Reading a nanobody interface on a DUF1330 protein

A phenylalanine, with its flat, nonpolar ring, sits in a loop of the target, a DUF1330 domain-containing protein from Pseudomonadota. The surrounding site combines strands and loops, with both charged and hydrophobic side chains.

The target sequence is: MSGYFIVRCEYFDEEEYRAYAKLAADAVKTFNGNFLVTGKGAQNQQESGCLPKTVVVKFNSYQDALSCYQSDLYKKALNFIEKSSDRDFVIVEGLD

The binder is a nanobody, and its starting sequence is: QVQLQESGGGLVQPGGSLRLSCAASGSVFRSSPVGWYRQAPGKQREPVAISRLTRGPVYAEPVKGRFTISRDNAQNKVYLQMNSLKPEDTAVYYCWLRDYPTGEDSWGQGTQVTVSS

Every structure and every effect on binding described here comes from a predictive model, with nothing measured at the bench. Residues are numbered sequentially along each chain, not by an antibody scheme. Each round mutates the parent sequence, meaning the best binder so far, and is judged against it.

What happens when two neighbours in the binder's CDR2 loop both become tyrosine, through R52→Y and L53→Y? The starting design has no reliable placement on the target, so neither old residue has contacts to go by. Computed binding goes down, and the parent sequence stays. The variant cannot be placed reliably either, which leaves the drop without a structural explanation.

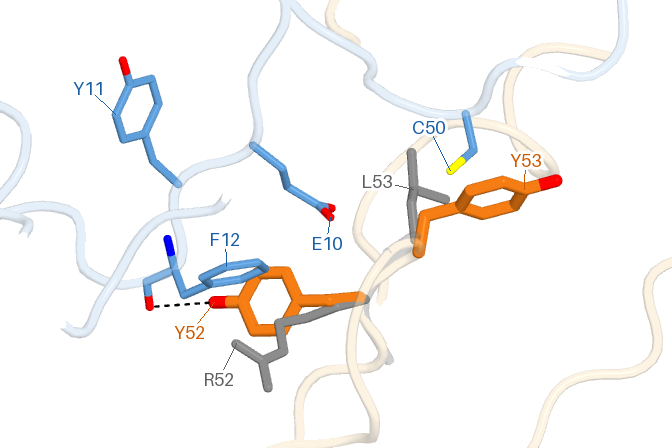
R52→Y and L53→Y are shown near target E10, Y11, F12 and C50, with old side chains in gray, new ones in orange and target residues in blue. Only one of the repeated predictions is pictured each time, with dashes for its possible hydrogen bonds; the text counts only contacts that most of the models share.

Does it matter if a hydroxyl in CDR2 is traded for a methyl group, with T54→V? Again, the old residue has no dependable contacts. The modelled interface improves, and V54 enters the parent sequence. The binder now takes a definite position, with V54 resting against target L51 and D86 and its backbone hydrogen bonding to D86. Valine has nearly the shape of threonine, so the likely gain is a fully nonpolar surface beside the target's leucine.

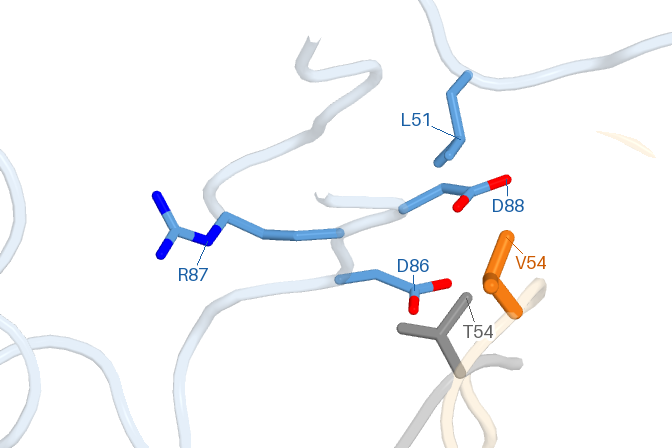
T54→V is shown with target L51, D86, R87 and D88.

How does the binder respond to V54→N and R55→Y, together with Y100→R in CDR3? V54 holds the contacts just described, the backbone of R55 hydrogen bonds to target D86, and Y100 lies against target E10 and P52. The combination is predicted to diminish binding sharply and is dropped. No trustworthy pose remains. A polar group back at position 54 may contribute, but the three mutations cannot be separated.

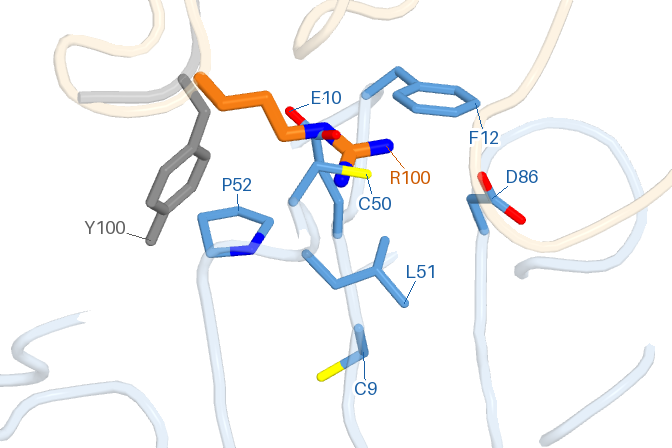
Y100→R is shown among target E10, F12, C50, L51, P52 and D86.

What does reversing a charge with R52→D do? The arginine lies along target F12 and D86 and hydrogen bonds to the backbone of target E82 and S85. Computed binding goes down steeply, so R52 stays. The model can no longer place the binder with confidence. Aspartate is short and cannot donate those hydrogen bonds, and its charge probably repels target D86.

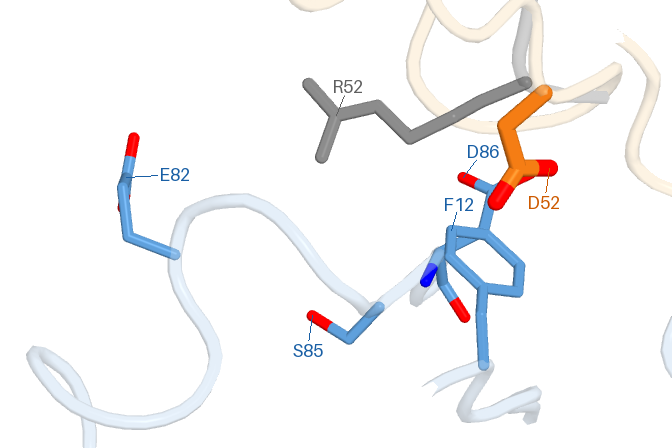
R52→D is shown with target F12, E82, S85 and D86.

What if two large side chains shrink, through R55→S and Y100→I? R55 meets target D86 only through its backbone, while Y100 touches target E10 and P52. The pair is expected to enhance affinity, and both mutations are carried forward. S55 keeps the backbone bond and adds a side-chain hydrogen bond to target D86, whereas I100 touches only target P52. The serine hydroxyl is a plausible source of the gain, though this round does not isolate it.

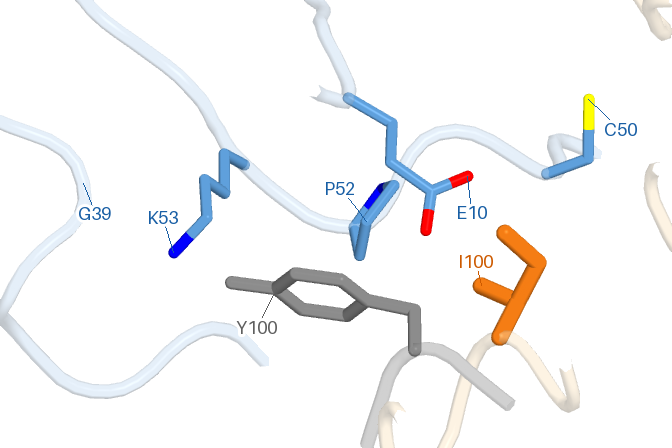
Y100→I is shown with target E10, C50 and P52.

How do R52→Y and R98→K, which replace two arginines, affect the design? In the parent sequence, R52 contacts target F12 and D86 and bonds to the backbone of target S85. R98, in CDR3, forms a salt bridge with target E10 and a hydrogen bond to the backbone of target Y11. The modelled interface deteriorates badly, and neither mutation is kept. The pose becomes uncertain. Lysine preserves the charge, but neither replacement has arginine's flat, hydrogen-donating guanidinium group, which may matter at either position.

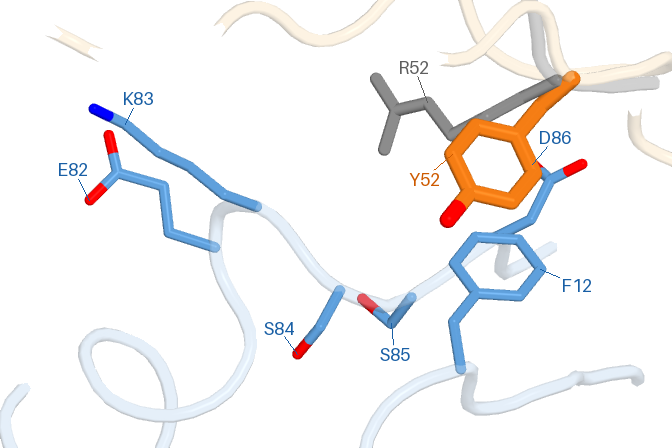
R52→Y is shown beside target F12 and the stretch from E82 to D86.

What comes of exchanging one aromatic residue for another in CDR3, with W96→Y? The tryptophan sits against target F12. This mutation is expected to reduce affinity greatly, so W96 remains. The variant has no dependable pose to inspect, but tyrosine's smaller ring probably covers the phenylalanine less well than the broad indole does.

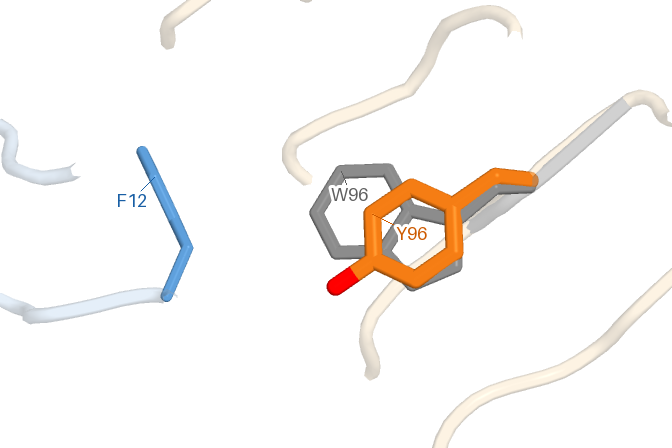
W96→Y is shown with target F12.

What follows from adding a ring and a charge to CDR2, with L53→F and V54→E? L53 touches target C50, V54 touches target L51 and D86, and both bond to D86 through their backbones. Computed binding goes far down, and the parent sequence stands. The binder's position is again unresolved. Glutamate would bring a negative charge beside a leucine and an aspartate, a likely mismatch, although the bulkier phenylalanine could share the blame.

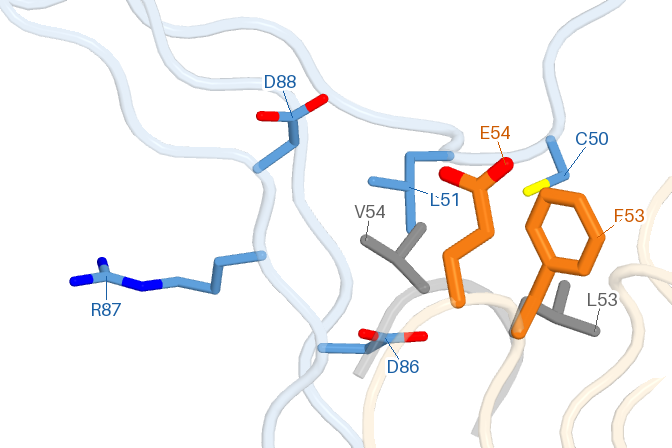
L53→F and V54→E are shown with target C50, L51, D86, R87 and D88.

How does P33→I in CDR1 fare alongside R52→K? Both old residues touch target F12, and R52 also reaches target D86 and the backbone of S85. The pair is predicted to diminish binding and is set aside. With no reliable pose, the cause is uncertain. Lysine may fail to reproduce arginine's packing and hydrogen bonding, but the change at position 33 clouds the comparison.

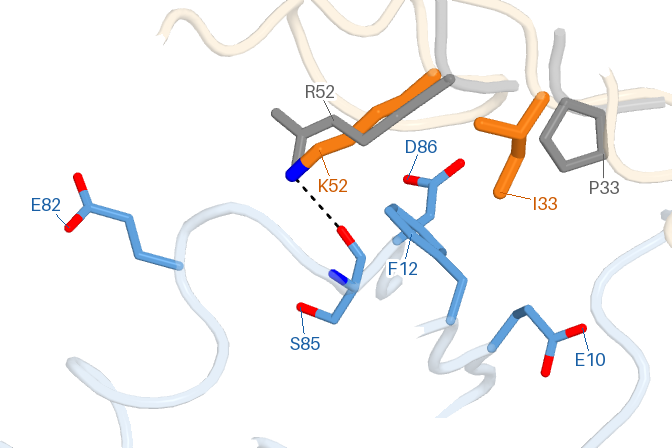
P33→I and R52→K are shown with target E10, F12, E82, S85 and D86.

What about L53→P, V58→Y and I100→Y together? L53 contacts target C50 and bonds through its backbone to target D86, V58 in CDR2 leans on target K83, and I100 touches target P52. Computed binding goes up, and all three join the parent sequence.

P53 still meets target C50 but, having no backbone NH, gives up the hydrogen bond. Y58 spans target E82 and K83. Y100 now nestles among target E10, F12, C50, L51, P52 and D86 and hydrogen bonds to D86, a much wider reach than tyrosine had here earlier. Elsewhere, binder P47, V54 and S55 gain packing against target K83, D88 and D86, respectively, while binder I50 and R52 leave target F12 and binder E61 loses its salt bridge to target K83. Y100 looks important, but the credit belongs to the set.

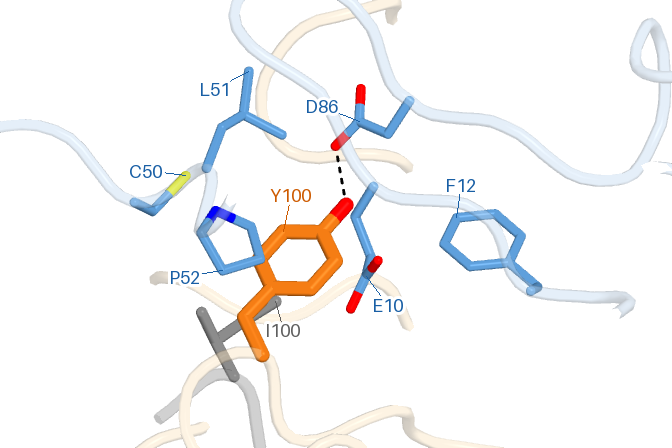
I100→Y is shown among target E10, F12, C50, L51, P52 and D86.

Where do S55→Y and Y58→P lead? S55 fits against target D86, bonds to it through both backbone and side chain, and also bonds to the backbone of target R87. Y58 covers target E82 and K83. The modelled interface deteriorates severely, and both mutations are discarded. No convincing pose emerges. Tyrosine may be too large for the serine's place, and proline may distort the end of CDR2.

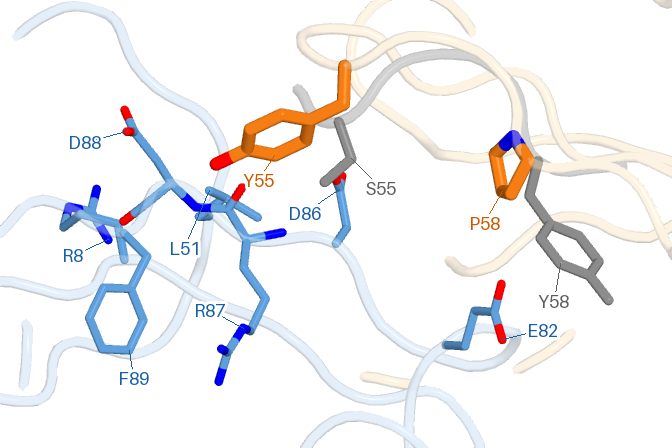
S55→Y and Y58→P are shown with target residues including L51, E82, D86 and R87.

And if the serine side chain is simply removed, with S55→G? The same contacts with target D86 and R87 are in play. A large reduction in affinity is expected, so S55 is retained. The model cannot settle on a placement. Glycine has no hydroxyl and makes the backbone more flexible, and either effect could loosen the loop's hold on the target strand.

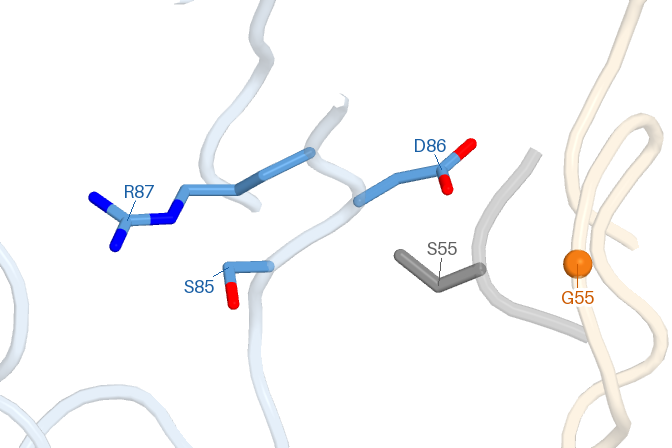
S55→G is shown with target S85, D86 and R87.

How does a neutral polar residue do at position 52, with R52→N? At this stage the arginine touches target D86 and hydrogen bonds to the backbone of target S85. Computed binding goes down markedly, and the parent sequence keeps R52. The pose is unreliable, as it was with aspartate. Since asparagine is uncharged, repulsion cannot explain both results, which suggests that arginine's reach, positive charge or both are needed.

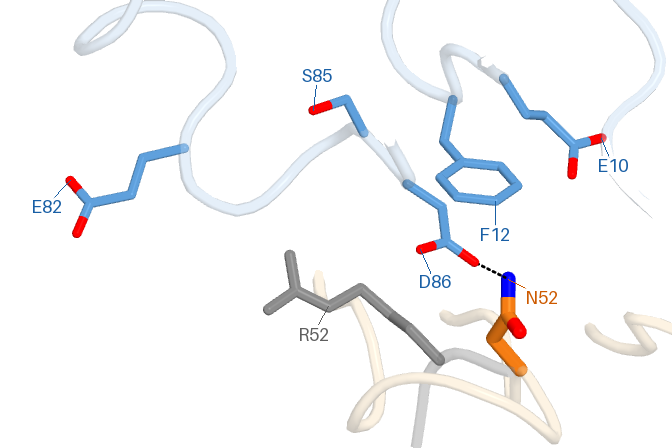
R52→N is shown with target E10, F12, E82, S85 and D86.

What happens when P33→I is paired with Y58→V? P33 touches target F12, and Y58 lies over target E82 and K83. These mutations are predicted to boost binding, and both are adopted. I33 stays on target F12, while V58 contacts only K83. Binder I50 and R52 return to target F12, and the backbone of binder Y59 bonds to target K83. In exchange, binder P47 and V54 lose target K83 and D88, respectively, and binder R98 loses a hydrogen bond to the backbone of target F12. Fuller packing around the phenylalanine may explain the gain. The result also hints that R52→K was the costly partner when P33→I appeared before.

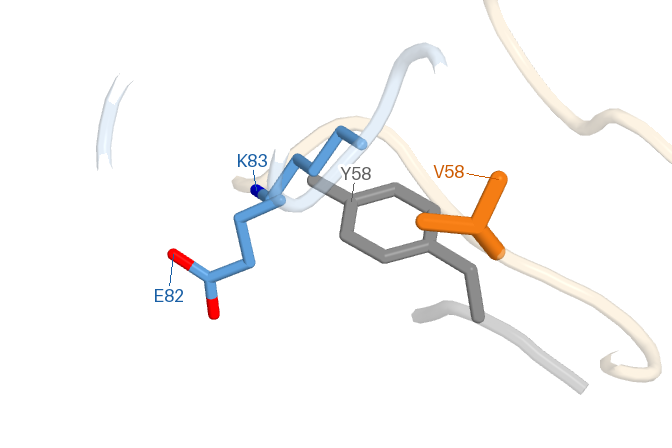
Y58→V is shown with target E82 and K83.

What does putting leucine back with P53→L achieve? The proline's only contact is target C50. The modelled interface deteriorates greatly, so P53 stays. L53 recovers its backbone hydrogen bond to target D86 but does not touch C50, and binder S55 loses its bond to the backbone of target R87. Proline probably holds CDR2 in a shape that suits its present neighbours, a benefit that the recovered bond does not replace.

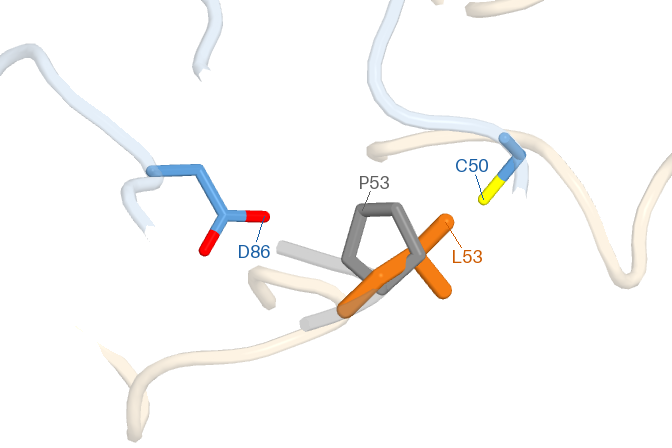
P53→L is shown with target C50 and D86.

What is the effect of trimming CDR1 with I33→A? The isoleucine rests against target F12. Computed binding goes up substantially, and A33 is kept. Alanine still touches the ring. Relative to the parent sequence, binder Y100 gains packing against target F12, and binder R98 loses packing against target E10 while keeping the salt bridge. A smaller residue may let its neighbours settle around the phenylalanine, though these modest shifts do not fully explain so large a gain.

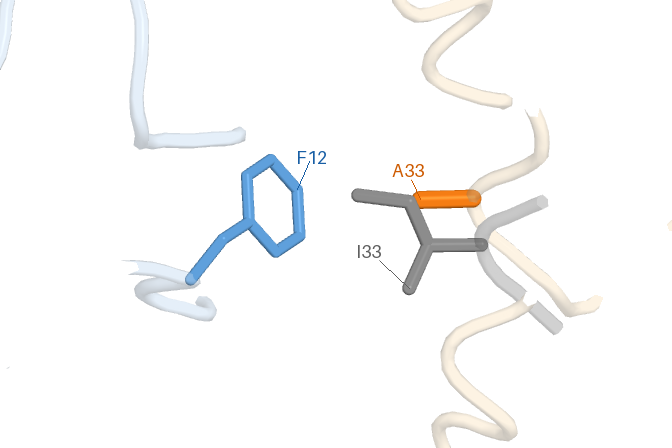
I33→A is shown with target F12.

That variant is the best of the series, with predicted binding far above that of the start. It differs from the start by P33→A, L53→P, T54→V and R55→S.

Its sequence is: QVQLQESGGGLVQPGGSLRLSCAASGSVFRSSAVGWYRQAPGKQREPVAISRPVSGPVYAEPVKGRFTISRDNAQNKVYLQMNSLKPEDTAVYYCWLRDYPTGEDSWGQGTQVTVSS

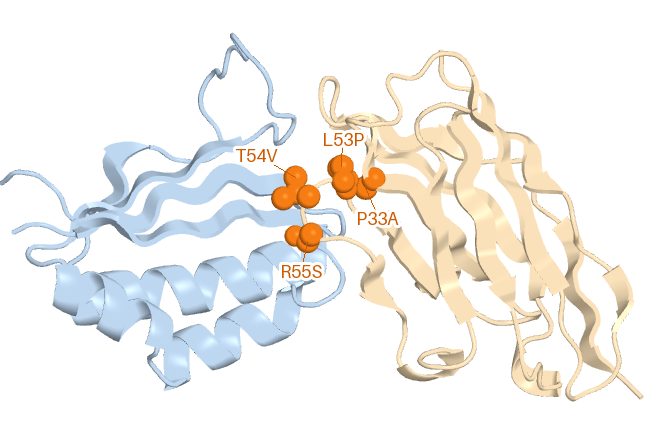
The whole final complex is shown with the target in pale blue, the binder in pale orange and the side chains that differ from the start as orange spheres.

The predictions favor a binder that surrounds target F12 with packing surface and supplies target D86 with hydrogen bonds. Around F12 sit binder A33, I50, R52, W96, R98 and Y100. Single mutations support alanine over isoleucine at 33, tryptophan over tyrosine at 96, and a long, positive arginine at 52, which also reaches the target backbone. Along target C50, L51 and D86, the preferred CDR2 has a rigid proline at 53, a nonpolar valine at 54 and a small, hydroxyl-bearing serine at 55.

Other features appear in the confidently modelled final interface but are never tested alone. Binder Y100 spans both patches and bonds to target D86, binder R98 pairs with target E10, and binder V58, Y59 and framework E61 hold target K83. Position 58 appears to accept either valine or tyrosine.

The predictions disfavor short polar or acidic residues at binder position 52, glycine at 55, and a return to leucine at 53. On the weaker evidence of combined mutations, they also argue against polar or acidic residues at 54, aromatic rings at 52, 53 or 55, and lysine in place of either interface arginine.